Scientist: How does an antibody grip a helical surface where exposed leucines sit among charged side chains? Covering the leucines means shutting water out, yet their neighbors still need polar partners. Our target is a predicted PIN-domain nuclease from Dyadobacter, possibly one domain of the protein.

Target sequence: MKLLFDENISYRIVKKLKSSFPDSIHVSHTPLQYASRDRYIWEYAKNKGYIIVTFDEDFKDLADLLSFPPKVILLKTGNCSTNAVARLLLNTLTEITTFNNSGVYGLMEIS

Starting Fv, numbered sequentially along each chain: VH: EVQLLESGGGLVQPGGSLRLSCAASGLTFSLYVMTWVRQAPGKGLEWVSGITKKTLKAYYADSVKGRFTISRDNSKNTLYLQMNSLRAEDTAVYYCAKALPGSIFLEYWGQGTLVTVSS VL: DIQMTQSPSSLSASVGDRVTITCRSSQGIRNYLAWYQQKPEKAPQSLIYAASTLQSGVPSRFSGSGSGTDFTLTISNLQPEDFATYYCQQIFVLPSTFGGGTKVEIK

Modelled complex:
Amino acid sequence: MKLLFDENISYRIVKKLKSSFPDSIHVSHTPLQYASRDRYIWEYAKNKGYIIVTFDEDFKDLADLLSFPPKVILLKTGNCSTNAVARLLLNTLTEITTFNNSGVYGLMEIS
Amino acid sequence: EVQLLESGGGLVQPGGSLRLSCAASGLTFSLYVMTWVRQAPGKGLEWVSGITKKTLKAYYADSVKGRFTISRDNSKNTLYLQMNSLRAEDTAVYYCAKALPGSIFLEYWGQGTLVTVSS
Amino acid sequence: DIQMTQSPSSLSASVGDRVTITCRSSQGIRNYLAWYQQKPEKAPQSLIYAASTLQSGVPSRFSGSGSGTDFTLTISNLQPEDFATYYCQQIFVLPSTFGGGTKVEIK
């Protein structure tokens, strides 16, 4: 599974997660403009097979509007450190893997 | 058979208010994004507003933002458009439309209801 | 916002003709383009979505093509019932926008 991290998460998270999520990227590593509108991030993730990881509630509305793919992991912790986000994702790796394989669920909220 | 039936149009003075309804039947209403599109007499189509299925997030054209409120009641299979502070340029036939499943591409349109805003 | 420019604004053609209507967006919209037919005094009907996919029940003489900014609706073997106004719509970004329409008149 491939994760795409939006601009509100540090690009440094990609390296921290390399062993568990080796094909993951940050939006700054895409041809998209940094701070691109959510719709362009959505379309990039859809076409390239990424799961979007974000703090931004607007992606919940997009998931309802457009339906998956792409799938969205919405972090409900409020903004937190890069290390805290990395620990959260690693601690929920089994649940994220189940979510990735689901044909029914397109949004996962982690708190 | 899918049916979308708009109602609530009529004649209103500038600054007045109207509430449009769109009654849906022959479908599971809660599965679809819903949209309002209008057409001024002799003019083209203009997208007015859309609303998501479950989160009920509303989107508006700039020309109506702050004056119109889209809503839906999934238990009644009904879409609404509350129109306030009406202006002459809001005169149009108002259509409701349902999107394709998992999409915002419009699939089916109602017959429309006429709103006339004049002194 | 994304502007949609249709051309021509009107055309006249004979039954059996092949007609082409173009739609151009002010920025890239990938394949998020739809086409609609509207007959006088009637509600619009959906013809094509995702630039090239026919809606259910639409005759195969209608076809759509294009991606990015340049899109085409083609009606092959024009029939009397095809007398209508045709609109394109982008739904890549909300608020969505329509083209100005193309009126097709049958000689």

Colleague: Every structure here is modelled, and each effect on binding reflects a computed assessment of the interface, not a measurement. The best design so far is the template for each trial. Antibody residues are marked VH or VL, and their partners belong to the target.

Scientist: VH Tyr59 rests against target Leu65. What does VH Tyr59→Asp do?

Colleague: Predicted affinity falls sharply, and no reliable pose emerges. Aspartate probably covers the leucine poorly and brings negative charge toward target Asp61.

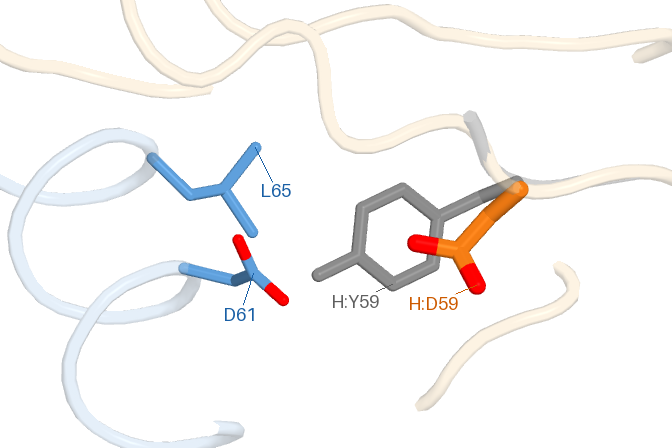
VH Tyr59→Asp, overlaid on the template pose near Asp61 and Leu65, with the old side chain gray, the new one orange and target residues blue. Dashes in these pictures mark polar contacts in a single prediction; the description keeps to bonds found in a majority of the models.

Scientist: VH Val33 also touches Leu65, while the VH Lys54 backbone hydrogen-bonds to Asp64. What about VH Val33→Tyr/Lys54→Tyr?

Colleague: The pair is predicted to weaken binding, and the pose is uncertain. A ring at VH 33 might crowd the leucine, but the two effects can't be separated.

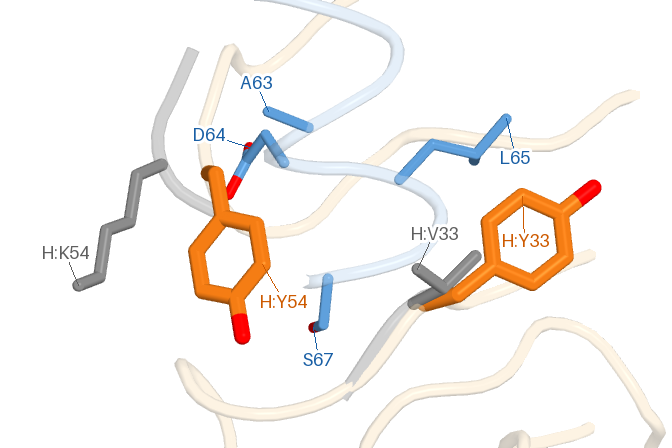
VH Val33→Tyr/Lys54→Tyr, overlaid on the template pose near target Asp64 and Leu65.

Scientist: VH Thr52 hydrogen-bonds to Asp64 and touches both it and Leu65; VH Lys57 lies against Asp61. And VH Thr52→Ile/Lys57→Ile?

Colleague: That is expected to be a much weaker binder, with no dependable pose. Replacing a hydroxyl and an amine with hydrocarbon probably leaves the aspartates short of polar partners.

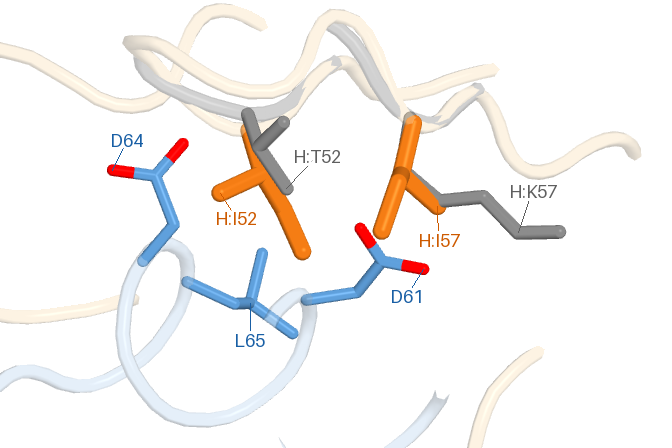
VH Thr52→Ile/Lys57→Ile, overlaid on the template pose near target Asp61, Asp64 and Leu65.

Scientist: VH Leu100, in CDR-H3, makes no consistent target contact. What happens with VH Leu100→Lys?

Colleague: Predicted affinity rises sharply, and this becomes the template. The lysine has no consistent contact either. Elsewhere, VH Lys54 now packs against Asp64 and VL Val93 against Arg39, while VH Ile104 leaves Leu66. The contacts don't explain the gain, which may be indirect.

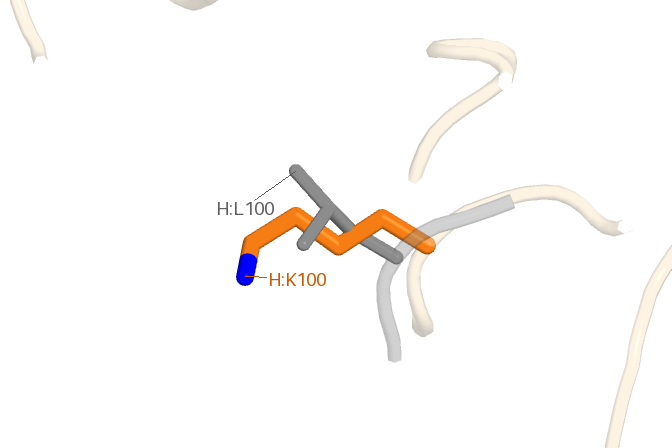
VH Leu100→Lys, with no target residue close enough to show.

Scientist: VH Thr55 hydrogen-bonds to Asp61 and Asp64 and presses against Lys60 and Asp64. How does VH Thr55→Ser fare?

Colleague: It is predicted to weaken binding greatly, and the pose becomes unreliable. Serine keeps the hydroxyl, so threonine's methyl probably matters, supplying packing or holding that hydroxyl in position.

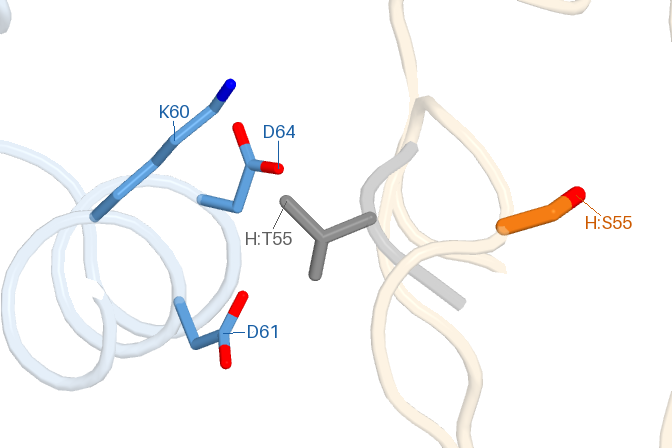
VH Thr55→Ser beside target Lys60, Asp61 and Asp64.

Scientist: VH Lys54 meets Asp64 through its backbone and by packing, and VL Leu94 touches Leu65. What of VH Lys54→Arg/VL Leu94→Ile?

Colleague: Predicted affinity falls. Arginine keeps the backbone bond and replaces the packing with a salt bridge to Asp64, while isoleucine still reaches Leu65. An exposed salt bridge may earn little against water, though either mutation could be responsible.

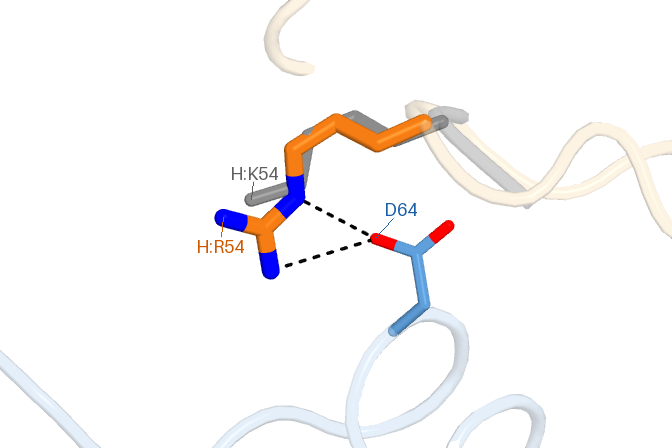
VH Lys54→Arg beside target Asp64.

Scientist: VH Leu56 only grazes Asp64. Suppose we take VH Lys54→Arg/Leu56→Tyr?

Colleague: This is expected to be a weaker binder. Arginine retains just the backbone bond, and tyrosine finds no lasting contact. Both arginine variants lose the packing on Asp64, which is suggestive, but neither isolates it.

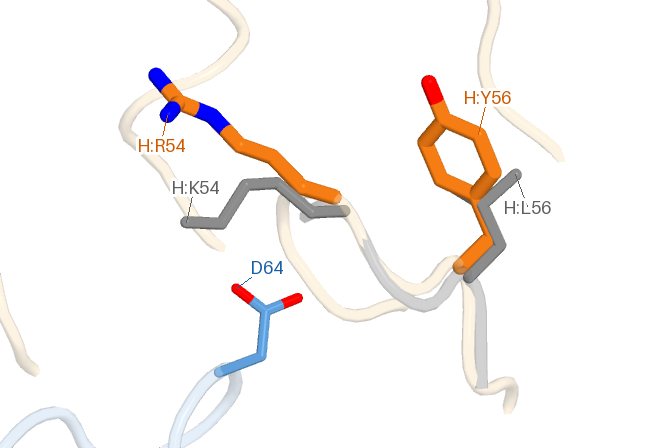
VH Lys54→Arg/Leu56→Tyr near target Asp64.

Scientist: And VH Leu56→Val alone, at that same glancing contact?

Colleague: Predicted affinity falls steeply. Valine still skims Asp64, but VH Thr52 stops packing against that aspartate. The leucine may support the shape of CDR-H2.

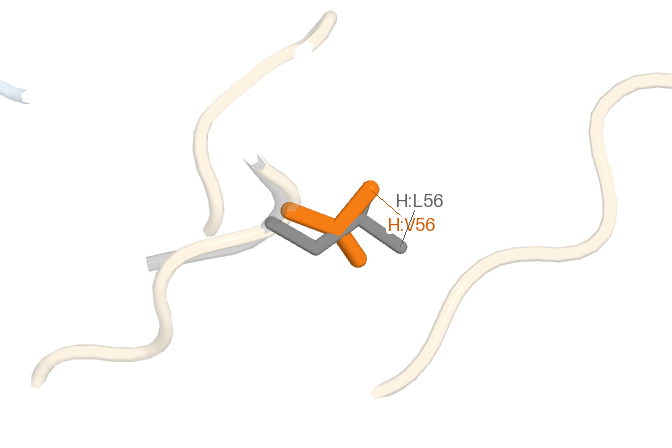
VH Leu56→Val, with no target residue within drawing range.

Scientist: In this template, VH Tyr59 only brushes Asp61. What does VH Tyr59→Gln give?

Colleague: A much weaker binder is expected, without a trustworthy pose. Glutamine is neutral, so charge alone can't explain both substitutions here. Losing the ring is the likelier common cause.

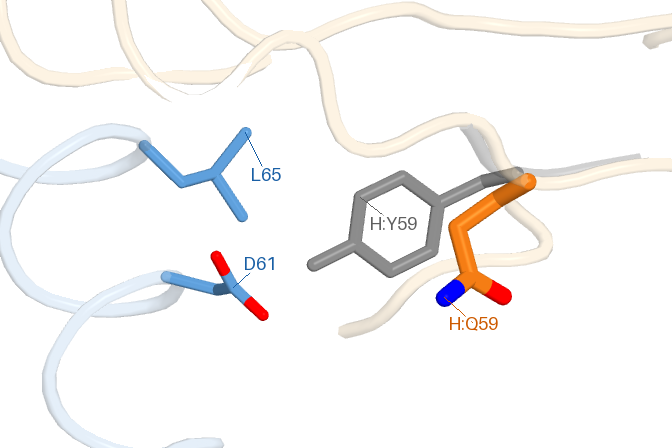
VH Tyr59→Gln near target Asp61 and Leu65.

Scientist: VL Arg30 packs against Glu43 and forms a salt bridge with it, and VL Val93 touches Arg39. What about VL Arg30→Phe/Val93→Glu?

Colleague: The pair is predicted to strengthen binding and joins the template. Phenylalanine lies against Tyr40 and Glu43, while glutamate forms a salt bridge with Arg37 in a target loop. Aromatic packing and a new charge pair plausibly outweigh the lost one, though their shares are unknown.

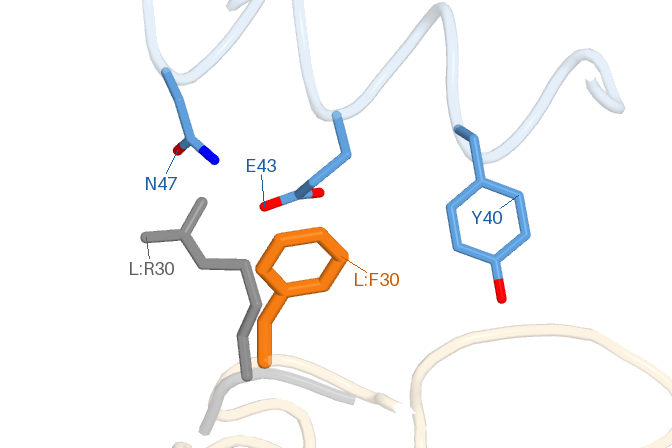
VL Arg30→Phe beside target Tyr40, Glu43 and Asn47.

Scientist: VH Lys53 packs on Asp64 and hydrogen-bonds to it and Ser67, next to VH Thr52 on Asp64 and Leu65. How about VH Thr52→Asn/Lys53→Gln?

Colleague: Predicted affinity falls sharply. The pose shifts, and both new residues hardly reach the target. VH Val33 loses Leu65, VH Lys54 its backbone bond to Asp64, and VH Thr55 its contact with Lys60. Polarity alone seems insufficient without the geometry to match.

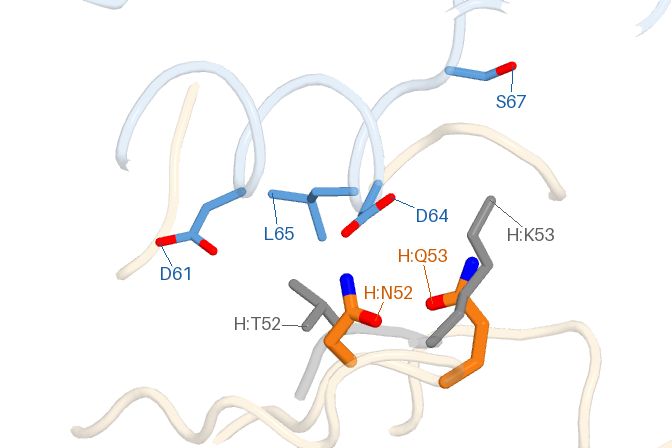
VH Thr52→Asn/Lys53→Gln near target Asp64, Leu65 and Ser67.

Scientist: What does VH Lys54→Phe do to that residue's backbone bond and packing on Asp64?

Colleague: Predicted affinity is essentially unchanged, so the template stays. Both contacts persist, while VH Lys53 trades its Ser67 bond for a salt bridge with Asp64. Positive charge at VH 54 appears dispensable.

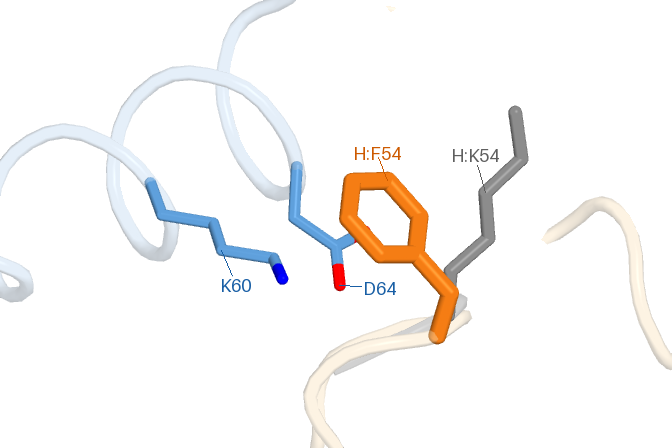
VH Lys54→Phe beside target Lys60 and Asp64.

Scientist: VL Tyr32 packs against Glu43 and hydrogen-bonds to it and Lys46. With both VH lysines on Asp64, what about VH Lys53→Tyr/Lys54→Tyr/VL Tyr32→Asn?

Colleague: Together they are predicted to weaken binding greatly. VH Tyr53 scarcely meets Asp64, VH Tyr54 keeps only the backbone bond, and VL Asn32 only a bond to Glu43. VH Thr55 loses Lys60 and its Asp61 bond. A new salt bridge from VH Lys57 to Asp61 apparently can't offset losses on both chains.

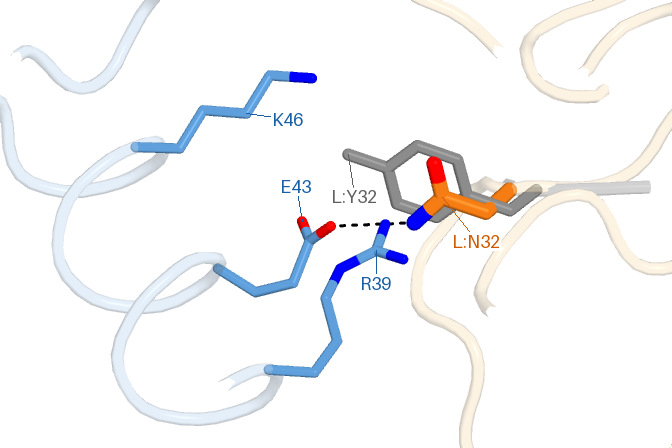
VL Tyr32→Asn near target Arg39, Glu43 and Lys46.

Scientist: VH Ile104 touches Leu65. Taking it with those same lysines, what does VH Lys53→Ala/Lys54→Phe/Ile104→Leu do?

Colleague: Predicted affinity rises, making this the template. Alanine keeps a backbone bond to Asp64, phenylalanine both of its predecessor's contacts, and leucine the contact with Leu65. That target leucine gains packing from VH Tyr59 and a backbone-to-backbone bond with VH Ser103, while VH Thr55 shifts its packing from Asp64 to Asp61. The loops may seat more closely. Phenylalanine alone makes no clear difference, so the other mutations, or the combination, probably matter.

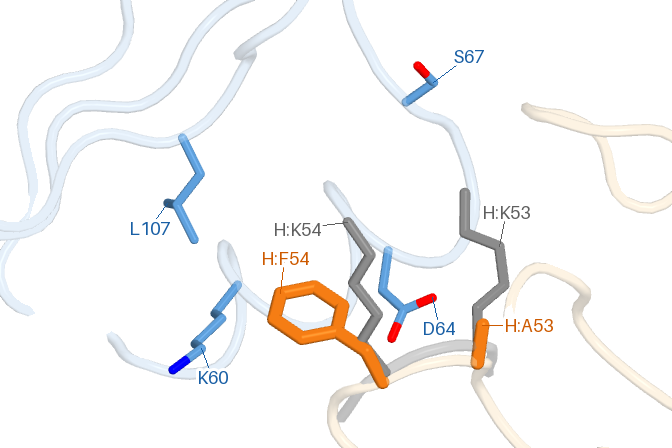
VH Lys53→Ala/Lys54→Phe near target Lys60, Asp64 and Ser67.

Scientist: Now VH Phe54 sits on Asp64, VH Leu104 on Leu65, and VL Gln27 hydrogen-bonds to Arg37 and Tyr40. And VH Phe54→Leu/Leu104→Phe/VL Gln27→His?

Colleague: That is expected to be a far weaker binder. VH Leu54 keeps its contacts and VH Phe104 additionally reaches Leu66, but histidine barely meets either partner. The backbone bonds from VH Ala53 and VH Ser103 vanish, and VH Thr55 returns to packing on Asp64. The bulkier VH 104 may prop the interface apart, though no mutation is isolated.

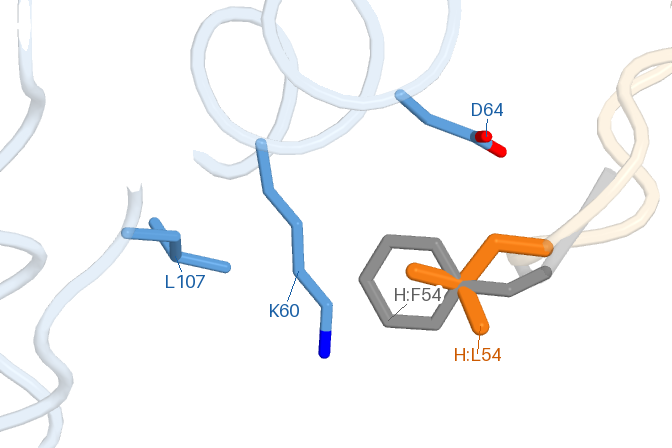
VH Phe54→Leu near target Lys60, Asp64 and Leu107.

Scientist: Which design comes out best overall?

Colleague: The one carrying VH Lys53→Ala/Lys54→Phe/Leu100→Lys/Ile104→Leu and VL Arg30→Phe/Val93→Glu. Its interface is confidently modelled, and it is expected to be a far stronger binder than the start.

Its sequence: VH: EVQLLESGGGLVQPGGSLRLSCAASGLTFSLYVMTWVRQAPGKGLEWVSGITAFTLKAYYADSVKGRFTISRDNSKNTLYLQMNSLRAEDTAVYYCAKAKPGSLFLEYWGQGTLVTVSS VL: DIQMTQSPSSLSASVGDRVTITCRSSQGIFNYLAWYQQKPEKAPQSLIYAASTLQSGVPSRFSGSGSGTDFTLTISNLQPEDFATYYCQQIFELPSTFGGGTKVEIK

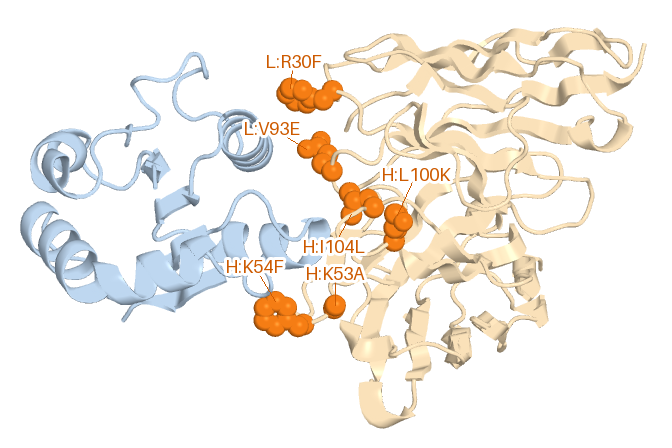
The final complex, with the target pale blue, the binder pale orange and side chains that differ from the start as orange spheres.

Scientist: So what does this target want?

Colleague: The predictions favor surrounding target Leu65 with VH Val33, Tyr59 and Leu104 and VL Leu94, while CDR-H2 holds the aspartates. There, Asp64 takes bonds from VH Thr52 and the backbone of VH 53 to 55, and VH Thr55 also binds Asp61. VH 53 can be small and VH 54 aromatic. Away from direct contact, they favor lysine at VH 100 and leucine at VH 56.

On the other side, they favor aromatic VL Phe30, Tyr32 and Phe92 across the target's Arg39 to Lys46 stretch, with VL Gln27 and Glu93 as polar partners for Arg37.

They argue against trimming VH Thr55 or Leu56, or replacing the VH Tyr59 ring with a smaller polar group. Less certainly, since these come in combination, they disfavor replacing VH Thr52, arginine at VH 54, and aromatic bulk at VH 33, 53 or 104.